Changing a minibinder against a DUF6894 family protein

The target is a DUF6894 family protein from an unclassified Bradyrhizobium.

Target sequence: MPRYVFRIRQGTYSSDVHVDLADHDAAWHEGAKVCSDLIRDVVEDLKDSPEWRLEVSDEADEPLYLFRLTAETFKKE

Starting binder: DEEEEEEEIVLFRIEIERRGRDDERRRASAYVLVRYNKNNPVVVAVVVVVASDREFYLVADYDSYEIVLAFALERLNQ

Predicted starting complex, target first:
Amino acid sequence: MPRYVFRIRQGTYSSDVHVDLADHDAAWHEGAKVCSDLIRDVVEDLKDSPEWRLEVSDEADEPLYLFRLTAETFKKE
Amino acid sequence: DEEEEEEEIVLFRIEIERRGRDDERRRASAYVLVRYNKNNPVVVAVVVVVASDREFYLVADYDSYEIVLAFALERLNQ
């Protein structure tokens, strides 16, 4: 089963996660799901925060996908 | 009337770039608009722009925006 590297960065935060997935399409959907889960679960951590980035590479360290997420909050007042 | 401050509107901007060994860079942008009222998301609107040529307006509720993102992924993968 191919291995992929998910590199997550936000401001000074940096994390590398290694995941075994069936193919590039599976890696794509896993990245999209990470973004969706972030929006659902961590909205307070995203507002007024630096851009959140997820870079997905294959085992040869070739970049495949880049997800960049920002959140902007509009308050009434 | 004084509780209007509890409502927040959050715009999530998701920029997605597919990279390849060939010169096949493709980009998509998704914008997810969420209204929060006492930590309850109420309204989701999703706009997807694929390849910078067209704008697609897709409306989804909070539970279905993953499907809209999957649609954008499908378009980008082509």

Every structure and every effect on binding described here comes from computation, not experiment.

1. The starting binder is the first template, the best design so far. Its helix residue L69 only grazes target A32 and S36. Would L69->F be considered an affinity-maturing change? Prediction: No, affinity stays flat. The ring rests against target C35 and S36, so there seems to be room for it, but the template stays.

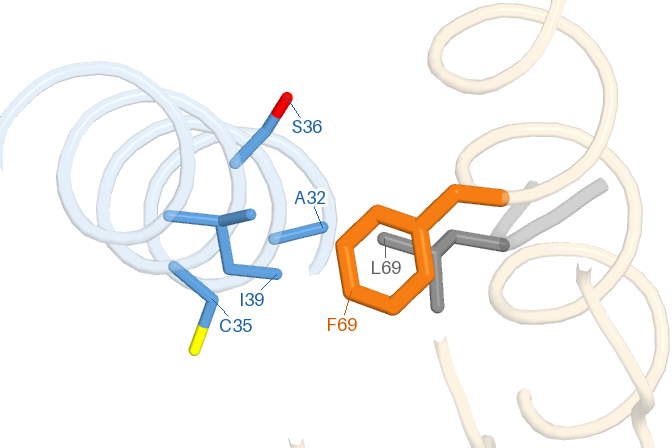
L69->F beside target A32, C35, S36 and I39, with the old side chain gray, the new one orange and target residues blue. The close-ups each come from a single predicted structure, whose polar contacts are dashed; the description keeps to bonds found in a majority of the models.

2. Binder R19, on the first strand, touches target P63 and pairs backbones with L64. Helix residue Y65 lies against target S36 and hydrogen-bonds to its backbone. Would R19->K + Y65->I hurt the binder's grip? Prediction: No, it would improve it. K19 keeps its contacts and adds side-chain contact with target L64 and L66, while I65 gives up the hydrogen bond and reaches target I39. Added nonpolar contact at either site may explain the gain. This becomes the template.

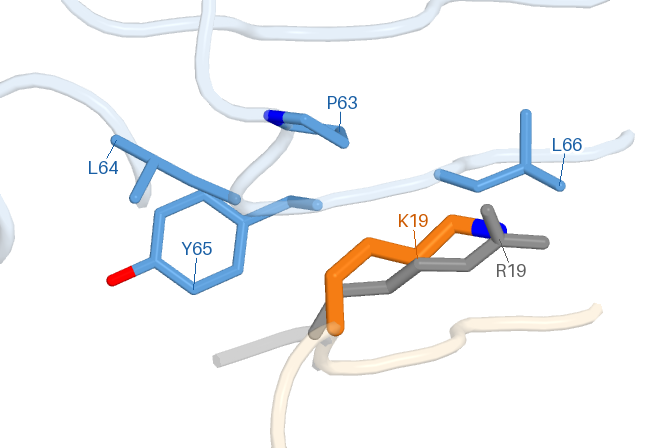
R19->K beside target P63, L64, Y65 and L66.

3. Binder I16 touches target W28 and F67, and binder E17 pairs backbones with target L66. What does I16->V + E17->D do to the strength of the complex? Prediction: Nothing notable. Both shorter residues keep the same partners, suggesting the extra length is dispensable. The template stays.

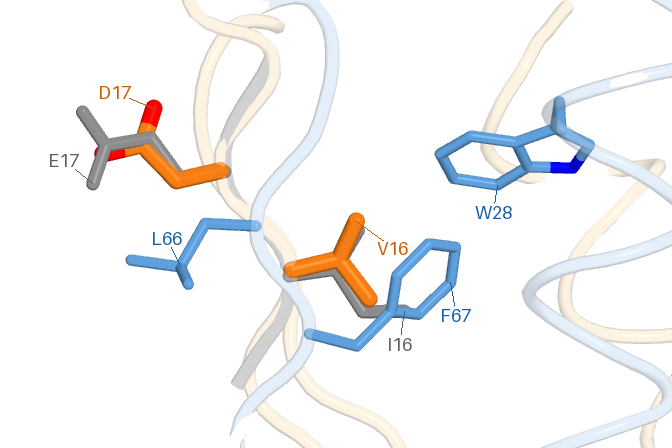
I16->V + E17->D beside target W28, L66 and F67.

4. Binder I14 rests on target I39 and L69, and the binder's own L69 on target A32. Would I14->L + L69->H mature affinity? Prediction: No, it erodes affinity. L14 trades target I39 for C35 and F67, while H69 hydrogen-bonds to the backbone of target A32 and S36. Those bonds may not repay placing a polar ring among nonpolar groups, though either change could be responsible.

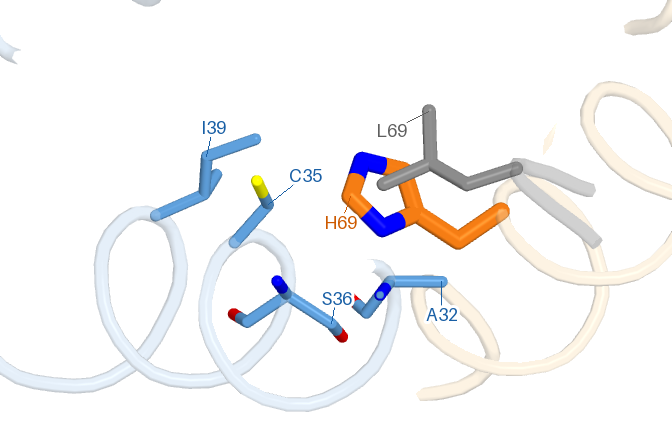
L69->H beside target A32, C35, S36 and I39.

5. Binder R13 pairs backbones with target T70, and binder E66 touches target K33. On the binder's other strands, Y36 brushes target E44 and A60 has no lasting contact. Would R13->H + Y36->K + A60->S + E66->D hurt the grip? Prediction: No, binding should hold steady. H13 keeps the pairing, K36 and S60 remain peripheral, and D66 only skims the target. These side chains probably contribute little here, and none of the changes is kept.

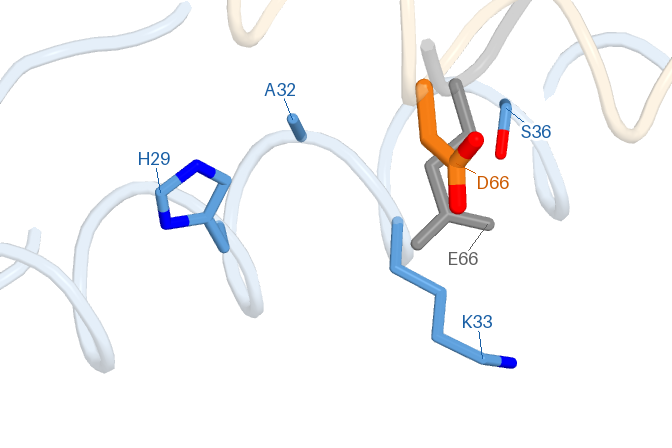
E66->D beside target H29, A32, K33 and S36.

6. Binder V10 lightly touches target A71 to T73, binder V32 grazes target I39, and helix residue A72 makes no stable contact. What does V10->A + V32->A + A72->I do to the complex's strength? Prediction: Nothing notable. Neither alanine engages the target appreciably, and I72 finds no partner. With little apparently lost or gained, the template stays.

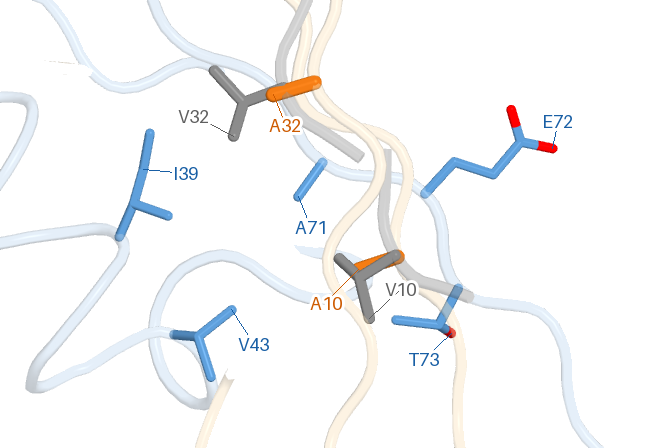
V10->A + V32->A beside target I39, V43, A71, E72 and T73.

7. Binder L69 still rests on target A32. Would L69->H alone count as affinity-maturing? Prediction: No, it erodes affinity. Histidine makes only glancing contact with target A32 and S36, and the salt bridge from binder D63 to target R40 disappears. The site seems to prefer a nonpolar side chain, which could also account for design 4.

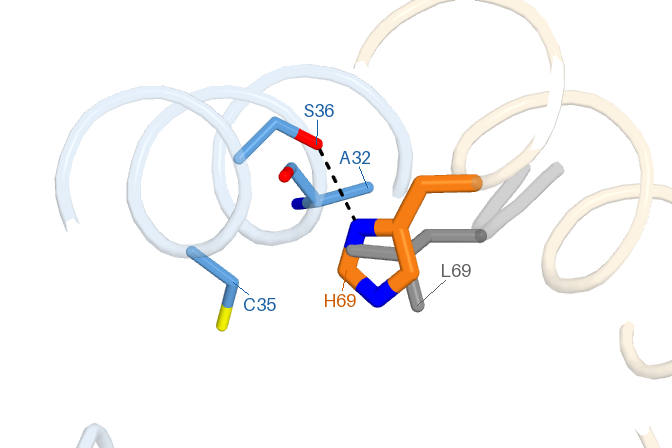
L69->H beside target A32, C35 and S36.

8. Binder loop residue Y62 lies against target I39 and R40. Binder R13 pairs with target T70, and binder A72 has no steady partner. Would R13->H + Y62->L + A72->I hurt the grip? Prediction: No, it would improve it. H13 keeps the pairing, L62 retains target R40, and I72 now meets target W28. Binder Y36 also gains target I39 and V42. H13 and I72 each appeared in designs with no predicted gain, which hints at L62 or the combination without isolating either. This becomes the template.

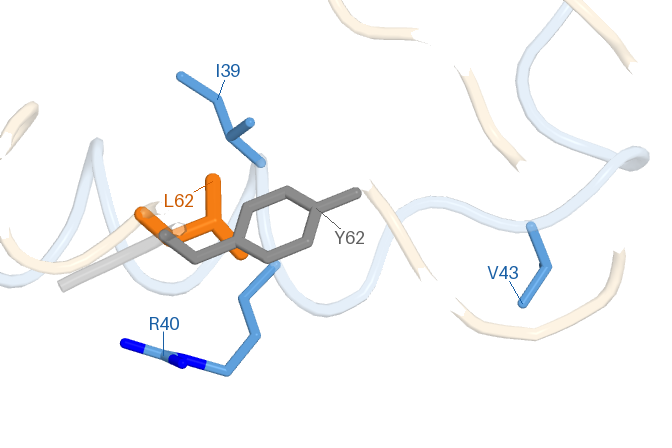
Y62->L beside target I39, R40 and V43.

9. Binder I14 contacts target L69, and binder I65 contacts target I39. What does I14->Q + I65->Q do to the complex's strength? Prediction: Weakens it greatly. The binder can no longer be placed reliably, so new contacts are unknown. Polar amides probably suit these hydrophobic partners poorly.

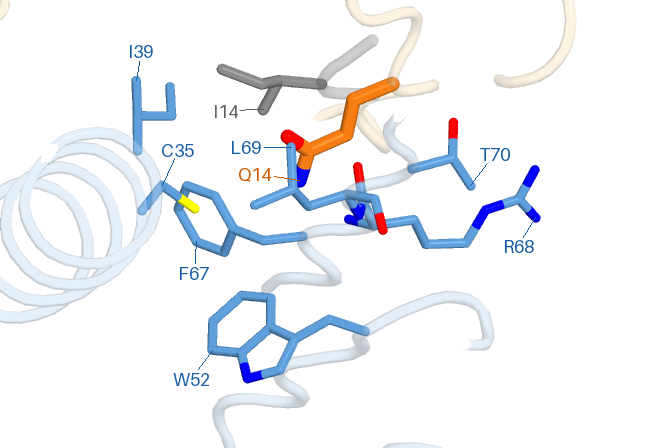
I14->Q laid onto the template's pose, near target C35, I39, F67 and L69.

10. Binder I16 touches target W28 and F67, and binder K19 touches target P63 and L64. Binder L69 meets target A32 and has a backbone hydrogen bond with W28, while loop residue D53 is off the interface. Would I16->V + K19->R + D53->G + L69->F mature affinity? Prediction: Yes, it matures affinity. F69 nestles among target W28, A32, C35 and F67. V16 keeps its partners, R19 keeps its backbone pairing, and G53 touches nothing. Since F69 brings no predicted gain in design 1, its fit may depend on its surroundings, perhaps including the smaller V16. All four changes enter the template.

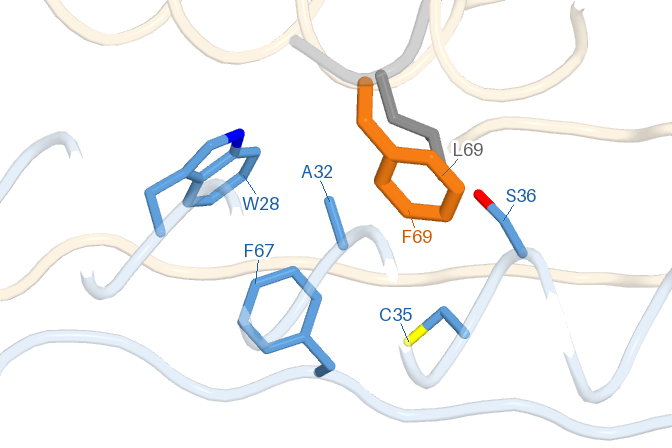
L69->F beside target W28, A32, C35, S36 and F67.

11. Binder helix residue L73 leans on target W28 and H29. Would L73->H hurt the grip? Prediction: No, binding should hold steady. Histidine keeps target W28 and hydrogen-bonds to target D25, while binder F69 loses its backbone bond to W28. A polar partner may make histidine tolerable here. The template keeps leucine.

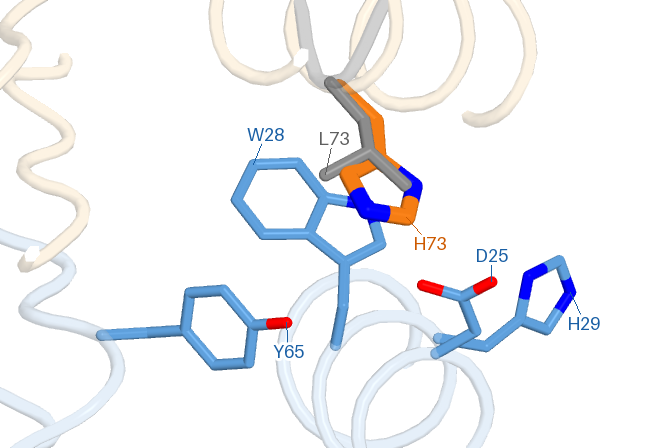
L73->H beside target D25, W28, H29 and Y65.

12. Binder E7 pairs with and touches target K76, binder V10 skims target A71 to T73, and binder Y36 contacts target V42. Binder F69 sits among target W28, A32, C35 and F67. What does E7->Y + V10->H + Y36->V + F69->L do to the complex's strength? Prediction: Weakens it. Y7 keeps its partner and H10 hydrogen-bonds to target T73, but V36 loses target V42, and L69 reaches neither target W28 nor F67. Lost aromatic packing is one plausible cause.

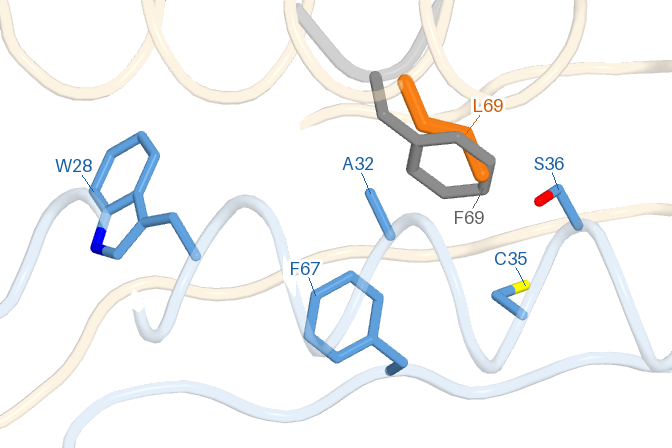
F69->L beside target W28, A32, C35, S36 and F67.

13. Binder E7 and H13 pair backbones with target K76 and T70, and binder F69 lies between target W28, A32, C35 and F67. Would E7->W + H13->W + F69->M mature affinity? Prediction: No, it erodes affinity sharply. W13 keeps its pairing and adds target R68, but W7 loses its backbone bond and M69 retains only target C35. A frayed strand end and a poorly filled pocket may both contribute.

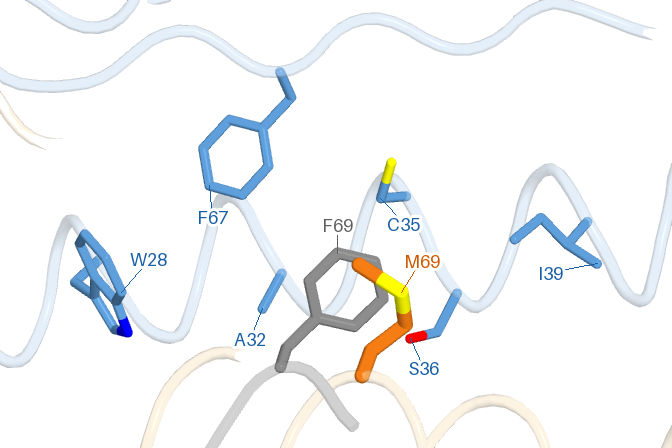
F69->M beside target W28, A32, C35, S36, I39 and F67.

14. Binder E8, early in the first strand, touches target T73. Would E8->V hurt the grip? Prediction: No, it would improve it. Valine settles against target L46 and K75, and binder F12, V34 and L62 all gain contact with target V43. A nonpolar, strand-favoring residue likely suits the neighboring leucine better than a charged one. This single change enters the template.

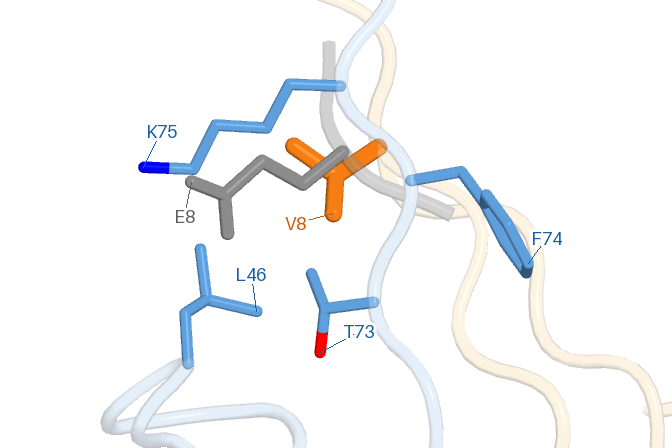
E8->V beside target L46, T73, F74 and K75.

15. Binder R18 lies along target Y65, and binder P41 has no lasting contact. Binder L62 touches target R40 and V43, with a backbone hydrogen bond to R40. What does R18->K + P41->A + L62->D do to the complex's strength? Prediction: Weakens it. K18 keeps target Y65 and A41 brushes target R40, but D62 loses its hold on the target. The missing leucine contacts are the likeliest cause.

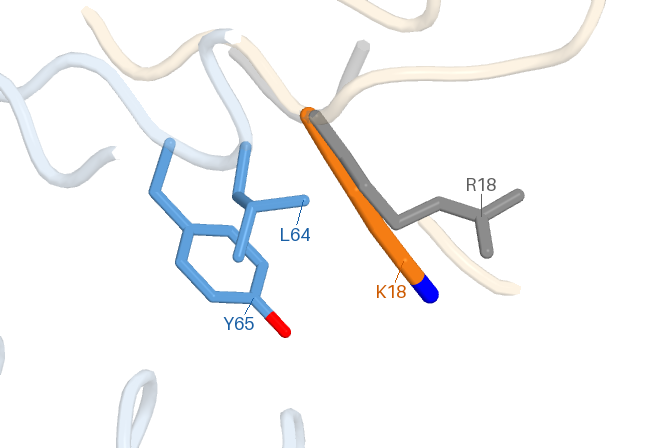
R18->K beside target L64 and Y65.

16. Binder E17 pairs with target L66, and binder L62 rests on target R40 and V43. Would E17->D + L62->D mature affinity? Prediction: No, it erodes affinity. D17 keeps the pairing, as in design 3, while D62 again disengages and forms no salt bridge with target R40. This strengthens the inference that position 62 needs nonpolar bulk.

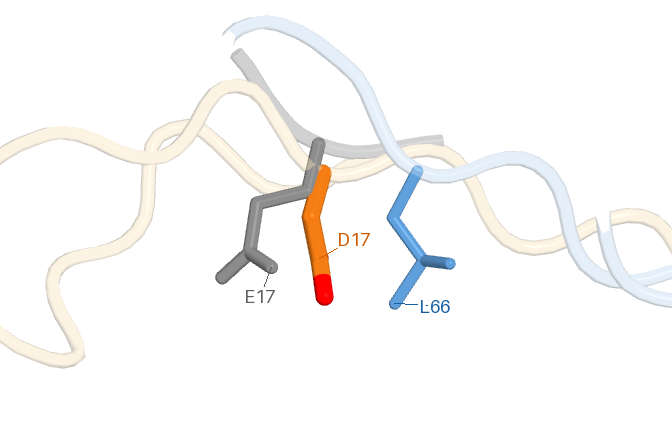
E17->D beside target L66.

17. Binder V48, on the third strand, has no regular contact with the target. Would V48->L hurt the grip? Prediction: No, binding should hold steady. Leucine is equally remote, which probably explains the result. The template stays.

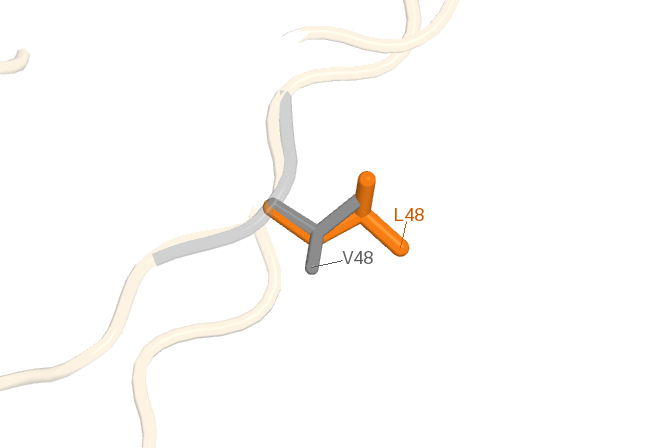
V48->L, with no target residue close enough to draw.

18. Binder F12 sits among target I39, V42, V43, L69 and A71. Binder R18, V34 and L76 touch target Y65, V43 and W28, respectively. What does F12->N + R18->Q + V34->A + L76->T do to the complex's strength? Prediction: Weakens it greatly. No dependable bound arrangement emerges. Replacing the well-enclosed F12 with a small polar residue is a likely cause, but the other changes may share the blame.

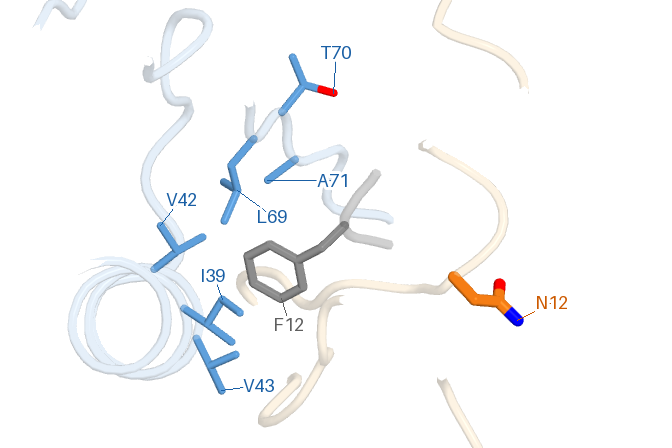
F12->N laid onto the template's pose, near target I39, V42, V43, L69 and A71.

The best design overall is design 14, predicted to bind far better than the start and with a confidently modelled interface. It carries E8->V + R13->H + I16->V + D53->G + Y62->L + Y65->I + L69->F + A72->I, with position 19 back to arginine.

Final binder: DEEEEEEVIVLFHIEVERRGRDDERRRASAYVLVRYNKNNPVVVAVVVVVASGREFYLVADLDSIEIVFAFILERLNQ

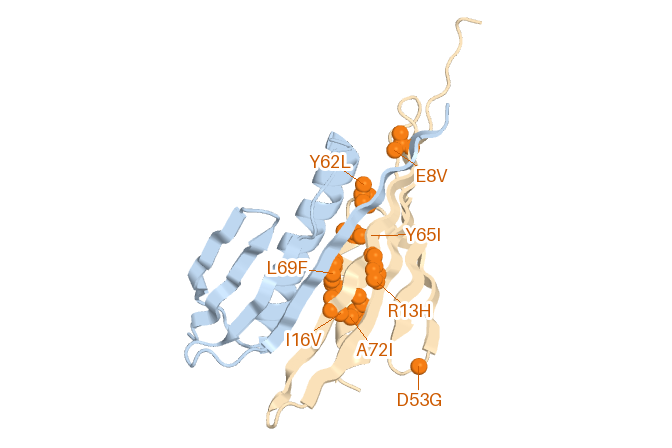
The final complex, with the target pale blue, the binder pale orange and side chains that differ from the start as orange spheres.

The predictions favor a binder whose residues 7 to 19 pair backbones with the target strand from K76 to L64. Along that strand they favor valine at 8 beside target L46, and retain hydrophobic F12, I14 and V16 against target I39, V43, L69 and F67. Positions 13 and 17 bind through the backbone and tolerate some variation, while binder E15 keeps a salt bridge to target R68.

Opposite the target helix, the predictions favor leucine at 62 against target R40 and V43, isoleucine at 65 near target S36, and phenylalanine at 69 among target W28, A32, C35 and F67. Binder I72, L73 and L76 cover target W28. They disfavor histidine at 69 and, on evidence from combined changes only, aspartate at 62, polar residues at 12, 14 or 65, and giving up the ring at 69 once it fits its pocket.